# Editing a minibinder against flagellar FliJ

The target was the flagellar FliJ protein of an unclassified Cellulomonas.

Target sequence: MSVFGLGGLLRVRTFREETAAAELGQAERRRRERRAAADDTLQRLAATGEPVDQVLFHATIASRLALSSLLAERSAEAAEADRAADERRDAWSAARRDLRAVERLAEHHEERERLAEGRAEQHVLDEAAARRRTDGGVPGRDDEGTQG

Starting binder: MEKVKFEIPLAIPLGLPNYLEVGDNVVEVKVEKVEDGKIIADAELLKFDKEKGKYVAVIKKSITVEGKPEIENKEYVIISPEQQSKIVEEILNA

Modelled complex:
Amino acid sequence: MSVFGLGGLLRVRTFREETAAAELGQAERRRRERRAAADDTLQRLAATGEPVDQVLFHATIASRLALSSLLAERSAEAAEADRAADERRDAWSAARRDLRAVERLAEHHEERERLAEGRAEQHVLDEAAARRRTDGGVPGRDDEGTQG
Amino acid sequence: MEKVKFEIPLAIPLGLPNYLEVGDNVVEVKVEKVEDGKIIADAELLKFDKEKGKYVAVIKKSITVEGKPEIENKEYVIISPEQQSKIVEEILNA
Repeated sequence: MSVFGLGGLLRVRTFREETAAAELGQAERRRRERRAAADDTLQRLAATGEPVDQVLFHATIASRLALSSLLAERSAEAAEADRAADERRDAWSAARRDLRAVERLAEHHEERERLAEGRAEQHVLDEAAARRRTDGGVPGRDDEGTQG
Repeated sequence: MEKVKFEIPLAIPLGLPNYLEVGDNVVEVKVEKVEDGKIIADAELLKFDKEKGKYVAVIKKSITVEGKPEIENKEYVIISPEQQSKIVEEILNA
């Protein structure tokens, strides 16, 4: 795979991972919101008293039934949000694995390029030092003085 | 005997009662447990007692409802309209 192709693949995989991460974040926020709404409704229902008093009997039952209906609704929404978050987490995990694989290839390629550049740079420096010794008349290193 | 119909699911917190109203009848329902695809509920038919000035249970019955609840977790169950109807029909015919 060419250097140009590897860079393009890295950009595509990075974009896909970032998109999956954003979608997971949105799904996780929605899951927390739906769970919190269901929990709040359950707490309100649990806090209502027993309807034994004739004056408050039907009002208490009506309040409990309204909260019960809301809890059923919010529970269904929370279950749907849980499934959506699980789906987004799986998608993100797959995208992350794909990105990491390409990152390892890119890291390997960059290391090989640094080694090649280092060898070329050392050669240039060795040539410059040899010229400086010849032009200046002062030897820079002993090994040049022993060559015949 | 007329069929009792409900239109919406009912949430019942575990350990706490909830209520079903049909005409002048009020039925208190507690979920004892859910196991083996069945809901085991304790139902009480409540009537107003003028001497005591409050509602009291006049019939109590343990009722087994076939089928899983619509939602079940560690804190509450949600039962369908059909399951609600079954509970009320059982206690009213007791």

All structures and outcomes here were computed rather than measured, and real binding may differ.

## Binder strand 6 and the preceding loop

I78V yielded a binder predicted to grip the target about as firmly as the starting design, which served as the first template. On binder strand 6, Ile78 had rested against target Ala72, and the shorter valine kept that contact. Binder Pro17 also gained a contact with target Glu50. The extra carbon of isoleucine seemed dispensable, but removing it brought no advantage, so the template stayed.

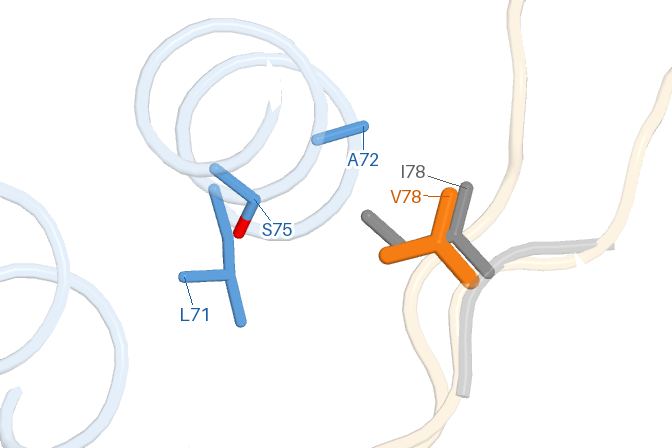
I78V beside target Leu71, Ala72 and Ser75, with the old side chain gray, the new one orange and target residues blue. These views use one predicted model apiece and draw its polar contacts as dashes; the discussion ignores those that don't recur across predictions.

The modelled grip of the E75M mutant neither tightened nor loosened appreciably. Binder Glu75, in a loop, had touched target Leu42 while lying near the like charge of target Asp39. Methionine removed that pairing and kept the Leu42 contact, and binder Pro17 again met target Glu50. The repulsion had apparently cost little, and the edit was not kept.

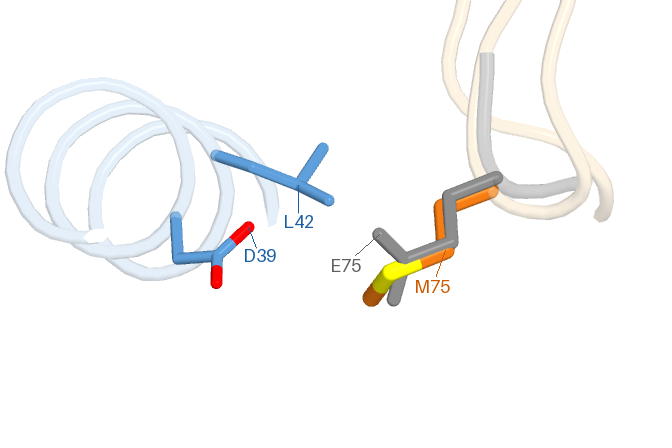
E75M with target Asp39 and Leu42.

In the I78F mutant, predicted recognition of the target was poorer than in the template. The new ring reached target Ser75 as well as Ala72, yet the wider contact did not help. Since valine had been tolerated here, the site probably suited a modest aliphatic side chain better than a bulky aromatic one. The binder kept Ile78.

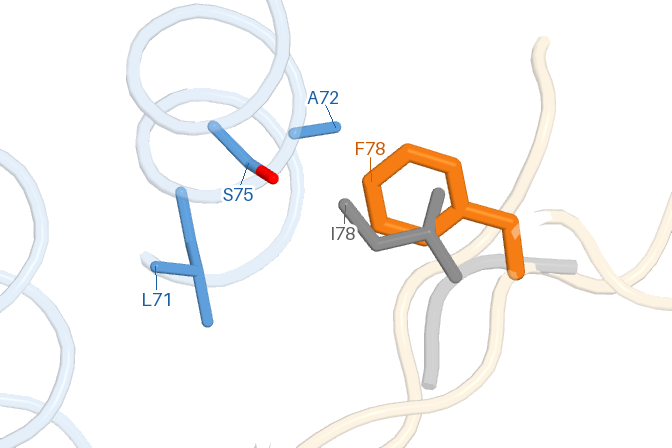
I78F with target Leu71, Ala72 and Ser75.

As for E75P, the mutant was expected to bind much like the template. Proline, like methionine, preserved the contact with target Leu42 and took away the negative charge near target Asp39. With charged, flexible nonpolar and rigid residues faring alike, this loop position appeared permissive. The template was unchanged.

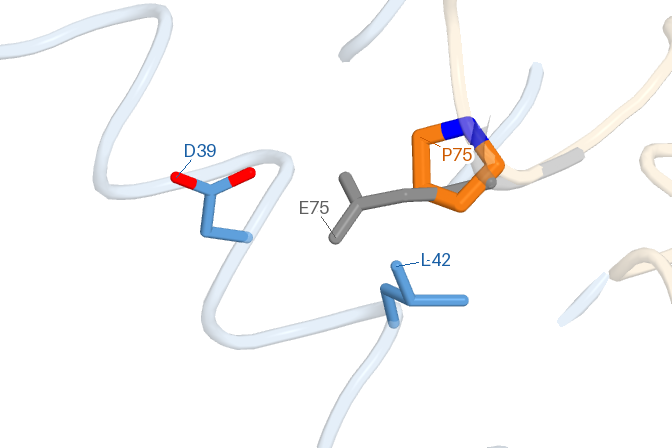
E75P with target Asp39 and Leu42.

## The target surface from Leu42 to Arg64

F48L was worth a look because it left computed binding essentially where it was. Phe48, on binder strand 4, had leaned on target Gln54, and leucine did the same, suggesting that an aromatic ring was not required. The hydrogen bond from binder Glu21 to target His58 disappeared without an evident net penalty. The edit was not carried forward.

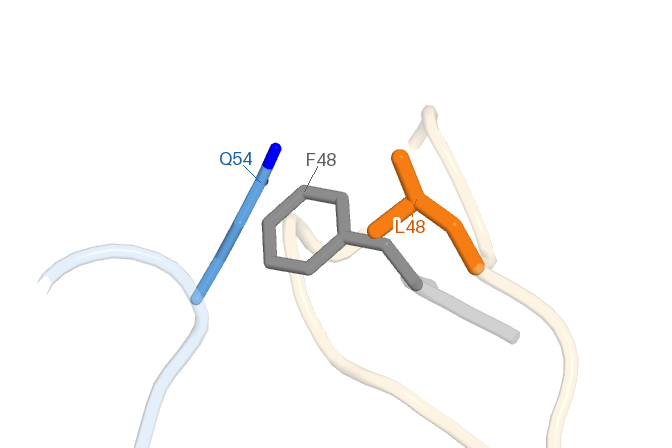
F48L with target Gln54.

Per the model, binding after Y19W moved downward relative to the template. Tyr19, on binder strand 2, had nestled against target Pro51, Ile61 and Arg64. Tryptophan held on to Ile61 and Arg64 but exchanged Pro51 for Glu50. Aromatic rings often sit well against proline, so trading that partner for an acidic one may have given a poorer fit. The tyrosine stayed.

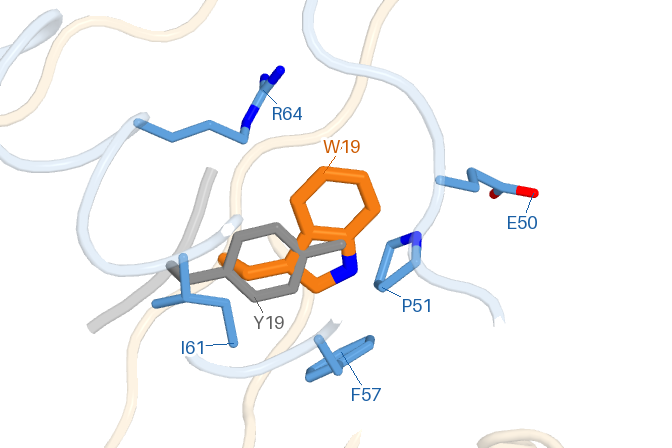
Y19W among target Glu50, Pro51, Phe57, Ile61 and Arg64.

P13S yielded a binder predicted to hold the target less firmly than the template did. Pro13, on binder strand 1, had lain against target Leu42 and Leu45, which serine only grazed. A small polar side chain probably covered this hydrophobic patch poorly. New contacts from binder Ile8 to target Ser69 and binder Pro17 to target Glu50 did not make up the difference, and the edit was dropped.

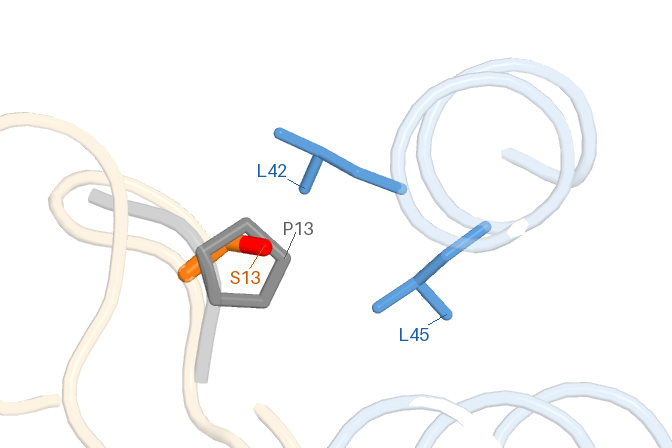
P13S with target Leu42 and Leu45.

## Binder strand 1 and its approach

The predicted grip of the P9N mutant on the target tightened. The edited loop residue made little contact itself: proline had brushed target Ala72, and asparagine only skimmed Ser69 and Ala72. Neighbouring binder Leu10, however, now settled against target Leu65, Ser68 and Ser69. Meanwhile, binder Ala11 lost its packing against target Ser68, though not its hydrogen bonding, and binder Phe48 and Ile71 lost touch with target Gln54 and Ser75, respectively. Releasing proline's backbone constraint may have let the start of strand 1 lie more favorably along the target helix. This mutant became the template.

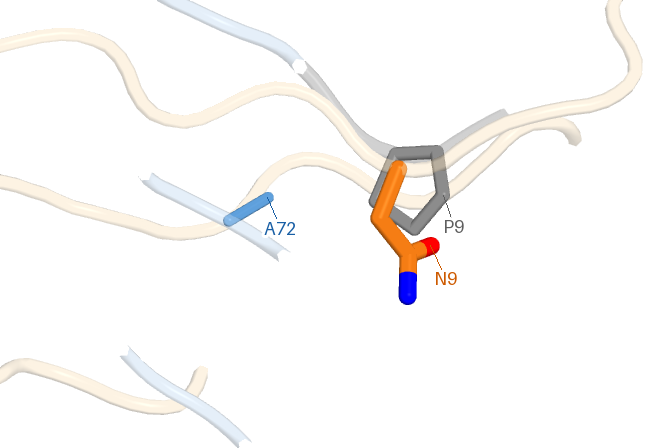
P9N with target Ala72.

In the P13I mutant, modelled recognition of the target was about equal to that of the new template. Isoleucine retained proline's contacts with target Leu42 and Leu45 and extended to Ala46. Elsewhere, binder Ile71 met target Ser75 and Ala76, binder Ala11 left target Ala72, and binder Glu28 came near the like charge of target Glu50. Set beside the serine result, this suggested that position 13 needed nonpolar coverage of the leucines more than proline in particular. The edit was not adopted.

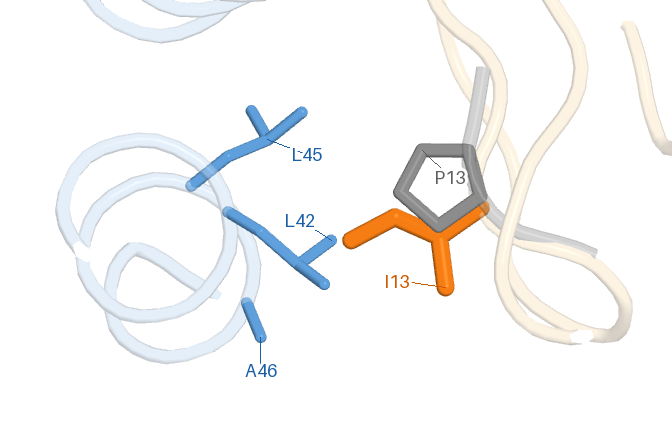
P13I with target Leu42, Leu45 and Ala46.

## Around target Ser75 and Phe57

With Y76F, the binder was expected to bind more loosely than the template. Tyr76, on binder strand 6, had fitted against target Leu42, Leu71 and Ser75 and formed a hydrogen bond with Ser75. Phenylalanine kept the packing but, lacking the hydroxyl, lost the bond. Binder Leu10 also parted from target Leu65 and Ser69, and the bond between the backbones of binder Ala11 and target Ser68 disappeared. The hydroxyl may therefore have helped to position the binder beyond its own site. Tyrosine was retained.

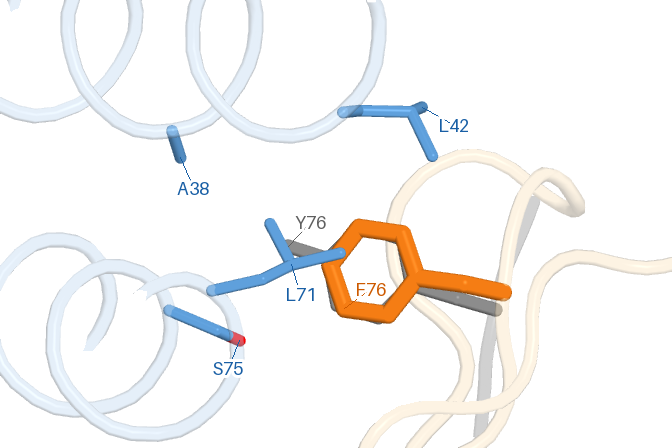
Y76F among target Ala38, Leu42, Leu71 and Ser75.

V26W deserved a look because it impaired predicted binding. Val26, on binder strand 3, had contacted target Phe57, and tryptophan additionally reached Ile61 and Leu65. Binder Tyr55 gained packing against target His58, but binder Leu10, Tyr19 and Glu21 lost theirs against target Leu65, Arg64 and Ile61, respectively. The large indole seemed to win its contacts by displacing other parts of the binder, and the template stood.

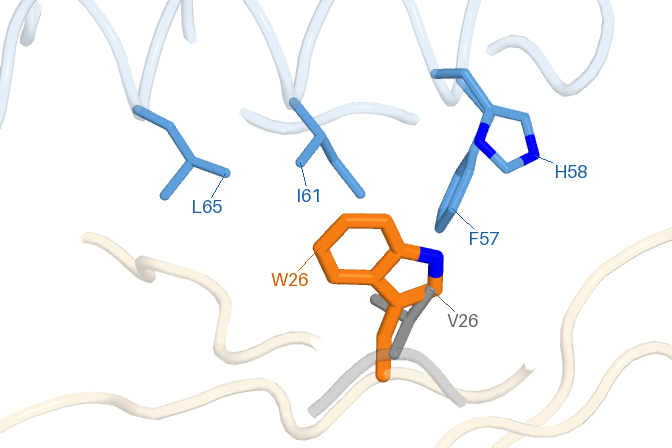
V26W with target Phe57, His58, Ile61 and Leu65.

## Along the target helix from Arg64 to Ala72

Per the model, binding after I8K moved neither up nor down to any clear degree. Binder Ile8, in a loop, had only glancing contact with target Ser69, as did lysine. The position probably lay too far toward the rim for the switch from hydrophobic to charged to matter. The edit was left out.

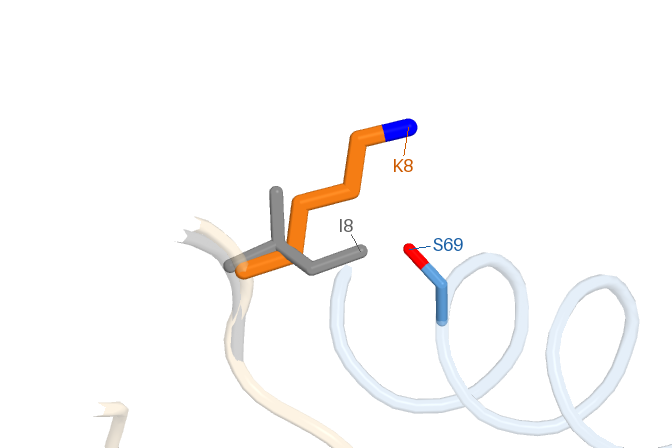
I8K with target Ser69.

L16F yielded a binder computed to grip the target more firmly than the template. In that template, the binder's loop residue Leu16 had scarcely reached target Ala46 and Arg64. Phenylalanine lay against both and against target Leu45. Its broad ring plausibly filled space that leucine had left open, and an arginine side chain can offer a ring a good surface. At target Gln54, binder Phe48 regained contact while binder Lys54 lost it. P9N+L16F became the template.

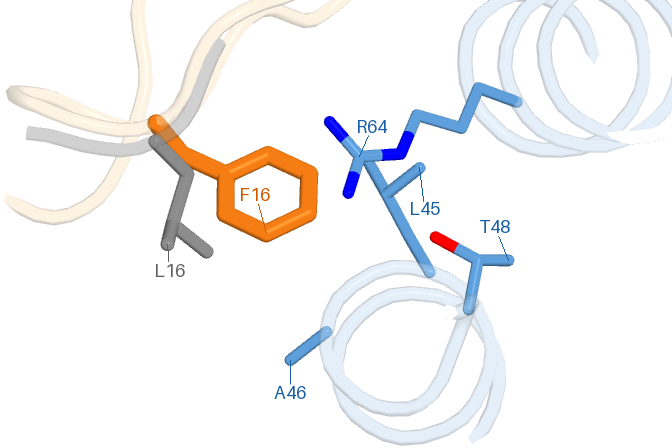
L16F with target Leu45, Ala46, Thr48 and Arg64.

The predicted grip of the A11D mutant loosened drastically. Ala11, on binder strand 1, had hydrogen-bonded through its backbone to target Ser68 while tucking against target Leu71 and Ala72. The mutant could not be placed reliably on the target, so its contacts were unknown. A likely explanation was that a larger, charged side chain could not enter this close, nonpolar site without disturbing the backbone bonding. Alanine stayed.

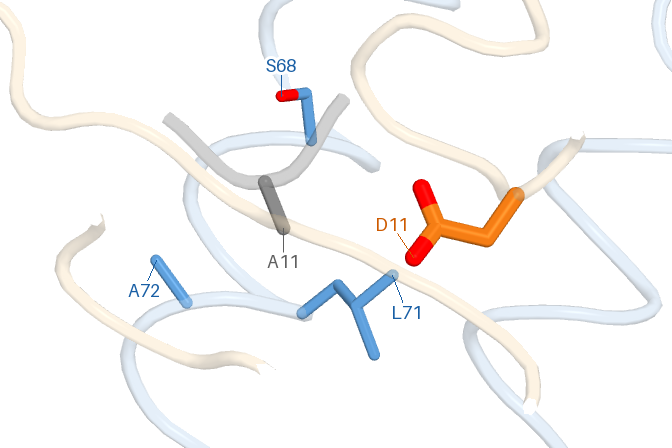
A11D laid onto the earlier design's pose, with target Ser68, Leu71 and Ala72.

In the N18I mutant, predicted recognition of the target improved over the template. Asn18, on binder strand 2, had formed a hydrogen bond with target Ser68, whereas isoleucine gave up that bond and only lightly touched target Leu45, Arg64, Leu65 and Ser68. These contacts did not explain the gain, although a nonpolar residue might have been easier to shield from water near the leucines. The edit was kept.

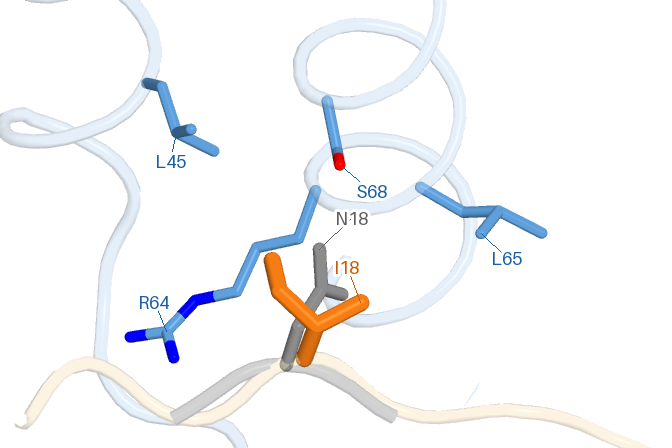
N18I with target Leu45, Arg64, Leu65 and Ser68.

## The interface as a whole

The best design was P9N+L16F+N18I. It was predicted to bind far better than the start, and its interface was modelled with confidence.

Final binder: MEKVKFEINLAIPLGFPIYLEVGDNVVEVKVEKVEDGKIIADAELLKFDKEKGKYVAVIKKSITVEGKPEIENKEYVIISPEQQSKIVEEILNA

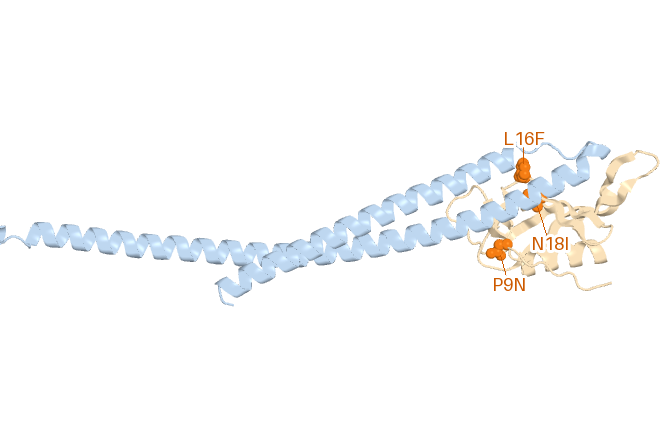
The final complex, with the target pale blue, the binder pale orange and side chains that differ from the start as orange spheres.

The predictions favored a binder that laid strand 1 closely along the target's helical surface. That meant a small nonpolar residue at binder position 11, with its backbone bonded to target Ser68, and binder Leu10 against target Leu65, Ser68 and Ser69, an arrangement that appeared when asparagine replaced Pro9. Binder position 13 called for nonpolar cover of target Leu42 and Leu45, from either proline or isoleucine.

Aromatic residues were favored at particular binder sites: Phe16 against target Leu45, Ala46 and Arg64, Tyr19 against target Pro51 and Ile61, and Tyr76 against target Leu42 and Leu71, with its hydrogen bond to Ser75. Aliphatic residues did better at others, with isoleucine at 18, valine at 26 and either at 78. Binder positions 8, 48 and 75 tolerated the replacements tried.

The predictions argued against an acidic residue at binder position 11, a small polar one at 13, removal of the hydroxyl at 76, and added aromatic bulk at 19, 26 or 78. A larger side chain helped at position 16, where the old one fell short of the target, but at those already engaged sites it reduced predicted binding.